# Tuning a minibinder against a louse thioredoxin domain protein

Target, thioredoxin domain-containing protein 12 from Phthiraptera: MGKIESKEKIYWVNDIEKAVLIAGFTKKPVFLMILKSLCPTCKTLEPEYLQDKDFRILSKFFVMARSVDQKSVEELYAVDGHYVPRILFLDSSGKPMEEFYNSTAKKPEAKYFYPQAEEVVGSMRNVLYHFYSTTKNEE

Starting minibinder: SLAEELARMTPEEREVFEHLRAIFDRRPPSSDAAKRERMYRNFARRLRAESAADGTGFLESLLADLQ

The two are predicted to dock like this:
Amino acid sequence: MGKIESKEKIYWVNDIEKAVLIAGFTKKPVFLMILKSLCPTCKTLEPEYLQDKDFRILSKFFVMARSVDQKSVEELYAVDGHYVPRILFLDSSGKPMEEFYNSTAKKPEAKYFYPQAEEVVGSMRNVLYHFYSTTKNEE
Amino acid sequence: SLAEELARMTPEEREVFEHLRAIFDRRPPSSDAAKRERMYRNFARRLRAESAADGTGFLESLLADLQ
């Protein structure tokens, strides 16, 4: 397979259980994006996240998980509601790290909604900072 | 140490690492200098491990995105 151009494709894992298994084997956190196919906001924002250079760079250090129209995932990860899109972060054992939300959110009931790619990058930075600042990552 | 990890890097790995450091330094989540140093050391170690496991693919992907 030849080289990928400057807009590298992200390899999405669509099965959260598989994503969590991969995260455990590779010692990576999980980036979980919860979407619905009938969601105009999702269609607007997802391409904006994906074209952001820092987003693509940081994504290499996560297991990138994507859920579309999966009700079980929507309910299991309904930390503060059922709205979409939602972005959550899981540790390498699949436990939600709820403290990593959009700190610039205008509404406290929609903490995992990210209207701008820069805000997503901010949370990704914070997760990786936390993940790699512990002594357990010395292995 | 971070210094040891940096010394073991190829020029390509170092270029990627310095860009990643700039991303983190732009809005650091903590003022704890020891915690920041530990993070950079562990992150550098992870970058080198990823580069070694998938040589040209991993680094080329990151370098392309830096362009």

All structures and binding effects described here are computed rather than measured.

## Candidate 1: D65E

The D65E variant is predicted to bind about as tightly as the starting design, our initial baseline. On binder helix 4, aspartate forms salt bridges with target R56 and K60 and hydrogen-bonds to the E8 backbone. Glutamate keeps only R56 of these but reaches target I57, apparently an even trade. The baseline stays.

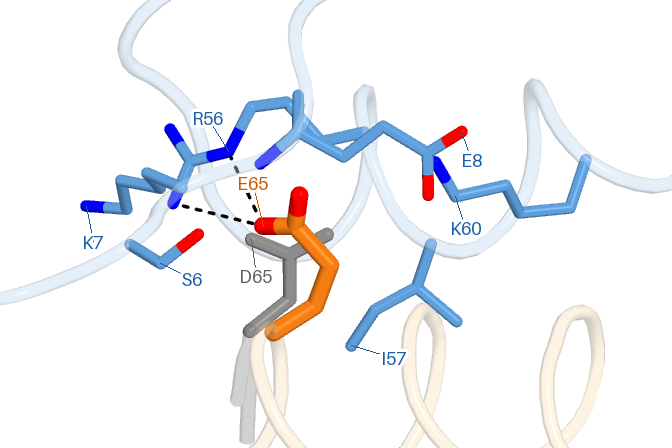
D65E near target E8, R56, I57 and K60, with the old side chain gray, the new one orange and target residues blue. The close-ups each come from a single predicted structure, whose polar contacts are dashed; the text follows the consensus of the predictions, so the two can differ.

## Candidate 2: F24Y

With F24Y in place, the binder is predicted to hold the target more tightly. The helix 2 phenylalanine lies against target R125, L128 and Y129. Tyrosine keeps only R125 but hydrogen-bonds to its backbone, while binder F43 picks up target L128. The added hydroxyl plausibly gives the ring a polar anchor. F24Y joins the baseline.

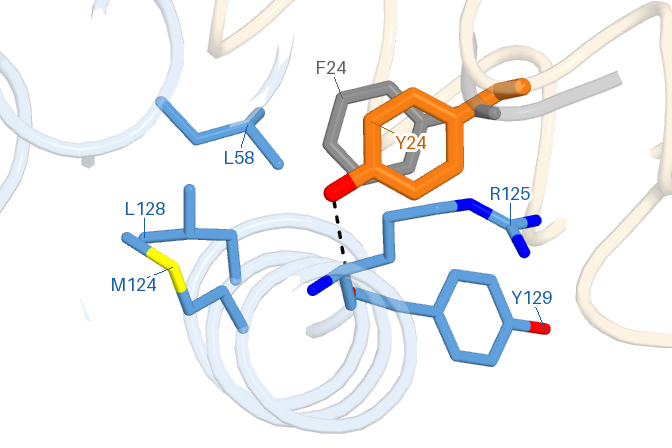
F24Y beside target R125, L128 and Y129.

## Candidate 3: L20R + F58S

Here L20R + F58S sharply lowers predicted binding, and no reliable complex emerges. Binder L20 sits on the hydrophobic target pair I57 and F61, and F58 on helix 4 meets target K60. Burying a charge could be costly, as could losing the ring, but the effects cannot be separated. Neither mutation is kept.

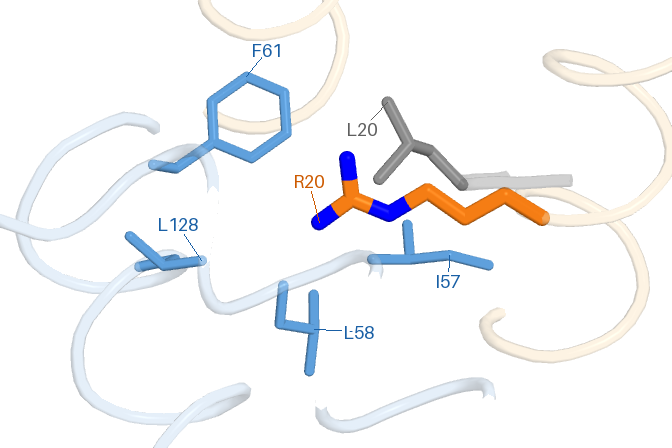
L20R overlaid on the baseline pose, near target I57, L58 and F61.

## Candidate 4: H19R + L20A

H19R + L20A appears beneficial to predicted binding. On helix 2, H19 has no consistent partner, whereas arginine rests against target I57, despite the like charge of target K7 nearby. Alanine at 20 gives up I57 and retains F61.

The binder also shifts, gaining salt bridges from its E15 to target K7 and from its R41 to target E138. A smaller residue 20 may allow this reseating, though neither mutation is tested alone. Both enter the baseline.

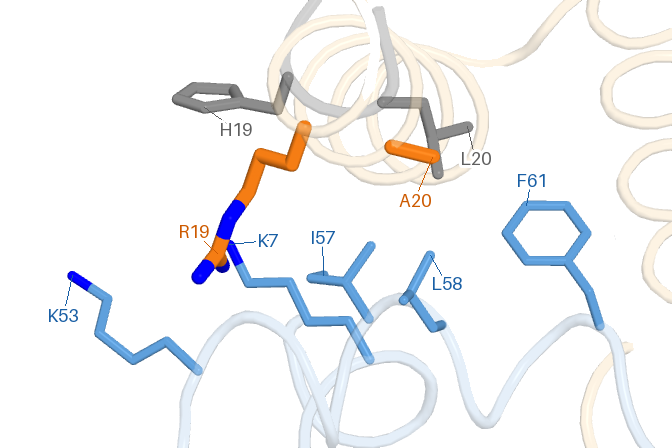
H19R + L20A with target K7, I57 and F61.

## Candidate 5: F43I + R46G + E50A + Q67N

F43I + R46G + E50A + Q67N is likely a major setback for binding. On helix 3, isoleucine at 43 keeps target F61 and Y132 but loses L128. Glycine at 46 loses target K28 and only grazes Y132, and alanine at 50 cannot form the K28 salt bridge. Terminal residue 67 contributes little either way. Thinning out helix 3 probably explains the drop, and the set is discarded.

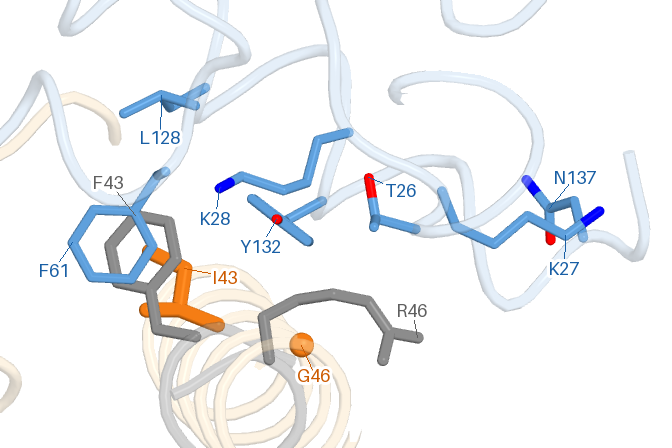
F43I + R46G among target K28, F61, L128 and Y132.

## Candidate 6: E12R + R19T + N42R + L63V

The E12R + R19T + N42R + L63V variant is predicted to bind far less tightly than the baseline, with no dependable placement. In the baseline, binder N42 hydrogen-bonds to the target Y132 backbone, R19 covers target I57, L63 meets target V13 and I22, and E12 just brushes target K3. Shortening 19 and 63 or crowding 42 could each hurt. None is retained.

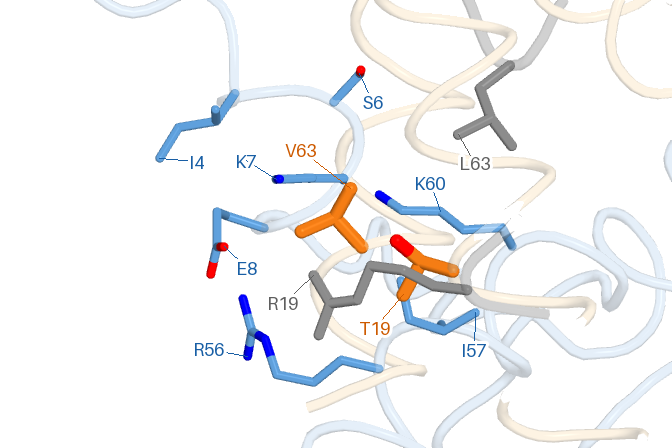
R19T + L63V superimposed on the baseline pose, near target K7, R56, I57 and K60.

## Candidate 7: R46K

With R46K, the binder is expected to bind much more loosely, and its position becomes uncertain. Arginine on helix 3 lies against target K28 and Y132. Lysine preserves the charge but lacks the flat, hydrogen-bonding guanidinium group, so shape may matter more than charge here. The contacts alone do not explain so large a drop. R46 stays.

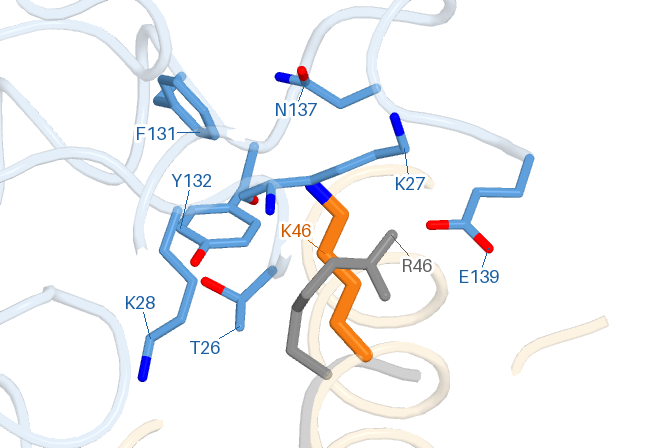
R46K placed on the baseline pose, near target T26, K28 and Y132.

## Candidate 8: D65E

Here D65E, tried on the updated baseline, keeps predicted binding steady. In the shifted pose, neither aspartate nor glutamate at this helix 4 position holds a lasting target contact, so the extra methylene presumably has little to affect. D65 remains.

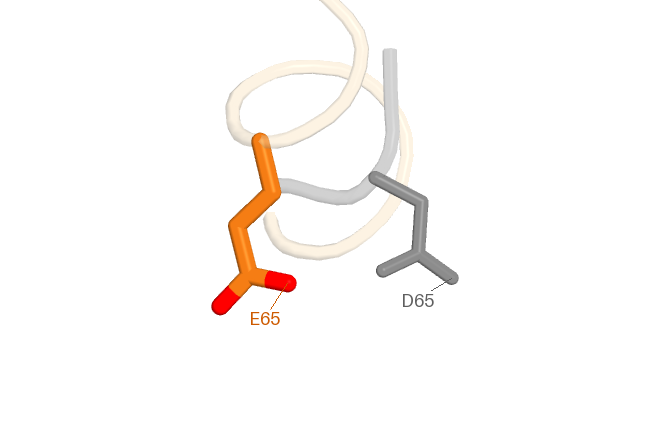
D65E, with no target residue close enough to draw.

## Candidate 9: R27M + P29F + R41E + F43Y

R27M + P29F + R41E + F43Y appears severely detrimental to predicted binding, leaving the docking unresolved. In the baseline, binder loop residues R27 and P29 meet target R125 and Y129, respectively. R41E turns a salt bridge with target E138 into a likely repulsion, and F43Y brings a hydroxyl toward target F61, L128 and Y132. Any of these could contribute, and all are dropped.

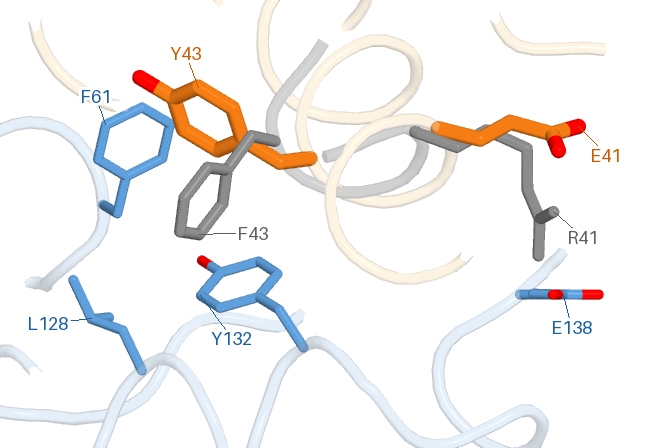
F43Y + R41E laid over the baseline pose, with target F61, L128, Y132 and E138.

## Candidate 10: R46Q

R46Q is likely a wash for binding. Glutamine preserves arginine's contacts with target K28 and Y132 and adds a hydrogen bond to the target T26 backbone. Positive charge therefore seems dispensable. Glutamine and arginine both end in a flat polar group, which may be what lysine is missing. The baseline keeps R46.

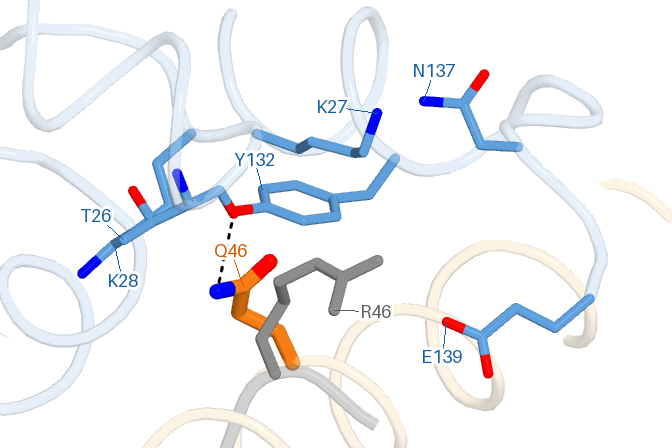
R46Q beside target T26, K28 and Y132.

## Candidate 11: P29A

The P29A variant is predicted to bind about as tightly as the baseline. Both residues touch target Y129 from the loop between binder helices 2 and 3, suggesting that a small nonpolar side chain suffices without proline's rigidity. The baseline is unchanged.

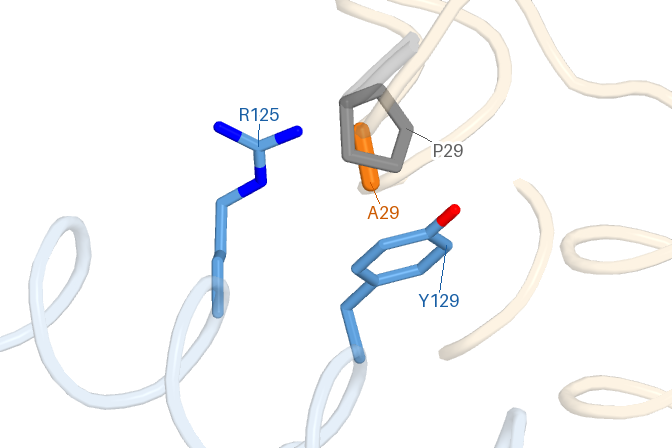
P29A near target R125 and Y129.

## Candidate 12: L47M

Once L47M is introduced, the binder is predicted to bind far more weakly and has no trustworthy pose. Leucine on helix 3 rests against target F61. Methionine is also hydrophobic, but longer, unbranched and more flexible, so it may fit less snugly. That is a tentative explanation for such a large effect. L47 stays.

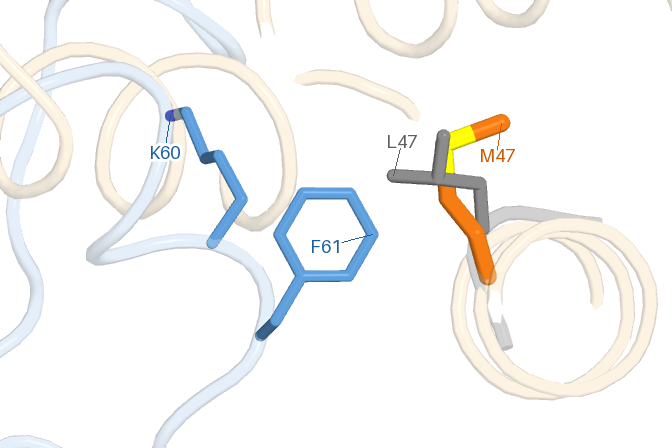
L47M overlaid on the baseline pose, beside target K60 and F61.

## Candidate 13: P28E + K35D + R36I + E60L

Here P28E + K35D + R36I + E60L greatly lowers predicted binding, with no convincing complex. Binder K35 on helix 3 stretches along target Y129 and S133, a surface that short, acidic aspartate would probably cover poorly. Binder P28 and R36 only skim target R125 and Y129, respectively, while E60 touches target Y11. No single cause is isolated, and the set is dropped.

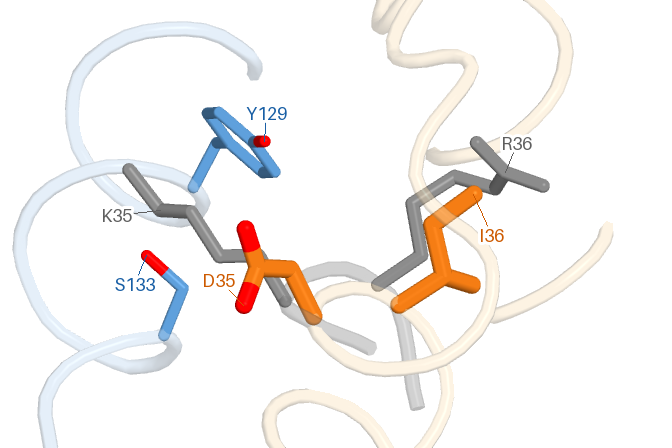
K35D + R36I set on the baseline pose, near target Y129 and S133.

## Candidate 14: R19I + Y24P + R46Y + E60P

R19I + Y24P + R46Y + E60P appears highly detrimental to predicted binding, and the binder cannot be placed reliably. The mutations remove Y24's hydrogen bond to target R125 and replace the residues facing target I57 (19), K28 and Y132 (46), and Y11 (60). Prolines in helices 2 and 4 may also disrupt the fold, since proline cannot donate a backbone hydrogen bond. None is kept.

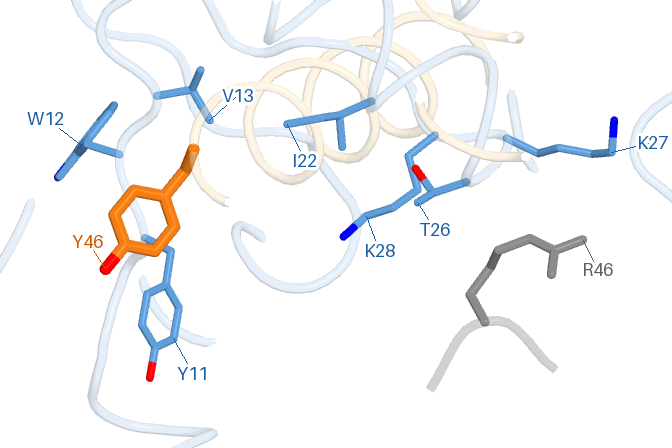
R46Y superimposed on the baseline pose, near target I22, T26 and K28.

## Candidate 15: P28L + D32N + R38L + T56S

P28L + D32N + R38L + T56S is likely a large setback for binding, with no clear docking arrangement. Binder R38 on helix 3 runs along target S133, T134 and T135 and hydrogen-bonds to the S133 backbone, which a leucine side chain cannot do. The other mutations sit in loops with little or no target contact, making R38L the leading but unproven suspect. The baseline stands.

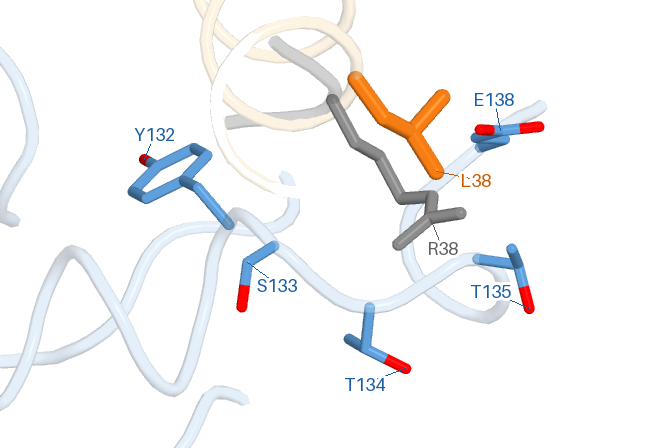
R38L laid over the baseline pose, beside target S133, T134 and T135.

## Candidate 16: V16A + P29A + E50D + L62F

The V16A + P29A + E50D + L62F variant is predicted to bind more tightly than the baseline. Alanine at 16 on helix 2 keeps target K60 and releases K7, and A29 still meets target Y129. Aspartate at 50 preserves the salt bridge to target K28, while phenylalanine at 62 offers target I22 a broader hydrophobic face.

Elsewhere, binder N42 gains a hydrogen bond to target E138, and R46 gains contact with target T26 and F61, suggesting that helix 3 seats better. P29A alone made no clear difference earlier, and the others are not isolated. All four join the baseline.

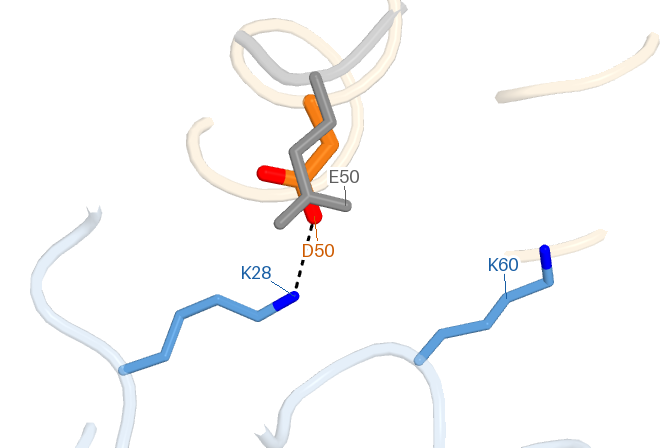
E50D near target K28 and K60.

## Candidate 17: A29P + S30A + N42T + R46Y

With A29P + S30A + N42T + R46Y, the binder is expected to bind far more loosely, and its pose is unresolved. Proline at 29 was tolerated before, so suspicion falls on the rest. S30A removes a hydroxyl where the loop hydrogen-bonds to target Y129, N42T replaces the amide linking target Y132 and E138, and R46Y puts a bulky ring among target T26, K28, F61 and Y132. The set is discarded.

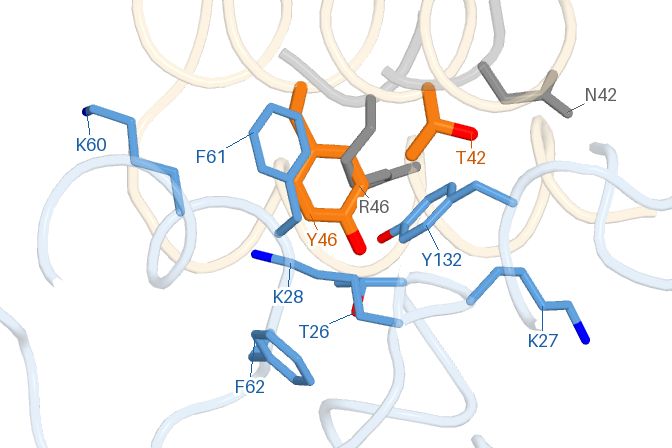
R46Y + N42T placed on the baseline pose, near target T26, K28, F61 and Y132.

## Candidate 18: K35W + L47Y + E60F + L66D

Here K35W + L47Y + E60F + L66D steeply lowers predicted binding, with no credible placement. Large rings replace binder K35, which lies along target Y129 and S133, and L47, which meets target K60 and F61. L66D puts a charge against hydrophobic target I22, while binder E60 has no persistent partner. Crowding and lost hydrophobic contact are both plausible. Nothing carries forward.

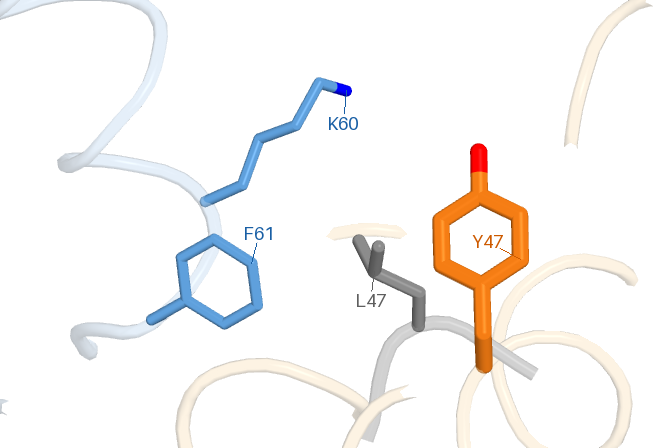
L47Y overlaid on the baseline pose, beside target K60 and F61.

## Candidate 19: R27I

R27I appears detrimental to predicted binding. The loop arginine sits near the like-charged target R125, yet makes a backbone hydrogen bond with it. Isoleucine still touches R125 but loses that bond, and binder A29 and S30 lose target Y129. Its branched side chain may reshape the loop, outweighing any relief from repulsion. R27 stays.

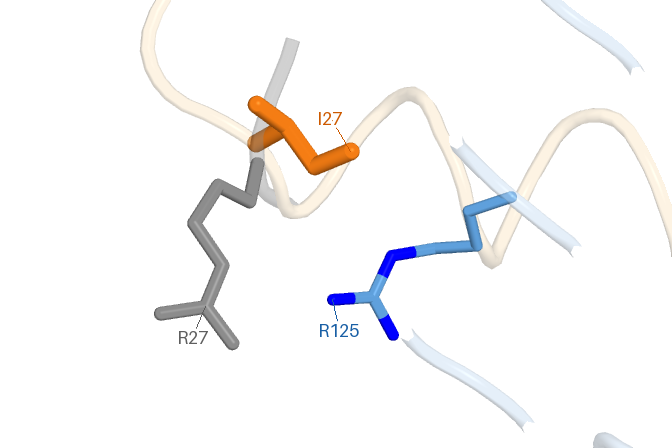
R27I next to target R125.

## What the predictions favor

Candidate 16 is the best design, predicted to bind far better than the start through a confidently modelled interface. It carries V16A + H19R + L20A + F24Y + P29A + E50D + L62F.

Final sequence: SLAEELARMTPEEREAFERARAIYDRRPASSDAAKRERMYRNFARRLRADSAADGTGFLESFLADLQ

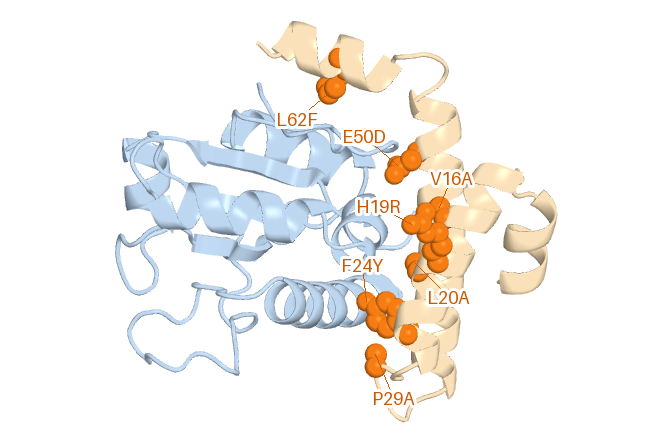
The final complex, with the target pale blue, the binder pale orange and side chains that differ from the start as orange spheres.

The predictions favor close hydrophobic coverage of target I57, L58, F61, L128 and Y132. Binder I23, M39, F43 and L47 supply much of it, with small A20 paired with long R19. Binder F62 and L66 cover target I22.

Around that core, they favor polar anchors: tyrosine at 24 for the target R125 backbone, R27 and S30 holding the loop against target R125 and Y129, and R38, R41 and N42 along target Y132 to E138. Acidic side chains at 26 and 50 differ in status from a general charge rule: the final model has arginine at 26, paired with target D54, and aspartate at 50, paired with target K28. Position 46 accepts arginine or glutamine, and 29 accepts alanine or proline.

The clearest things to avoid are lysine at 46, methionine at 47 and isoleucine at 27, each of which lowers predicted binding alone. Helix prolines, charges on hydrophobic patches and stripping side chains from helix 3 also look unfavorable, though that evidence comes only from combined mutations.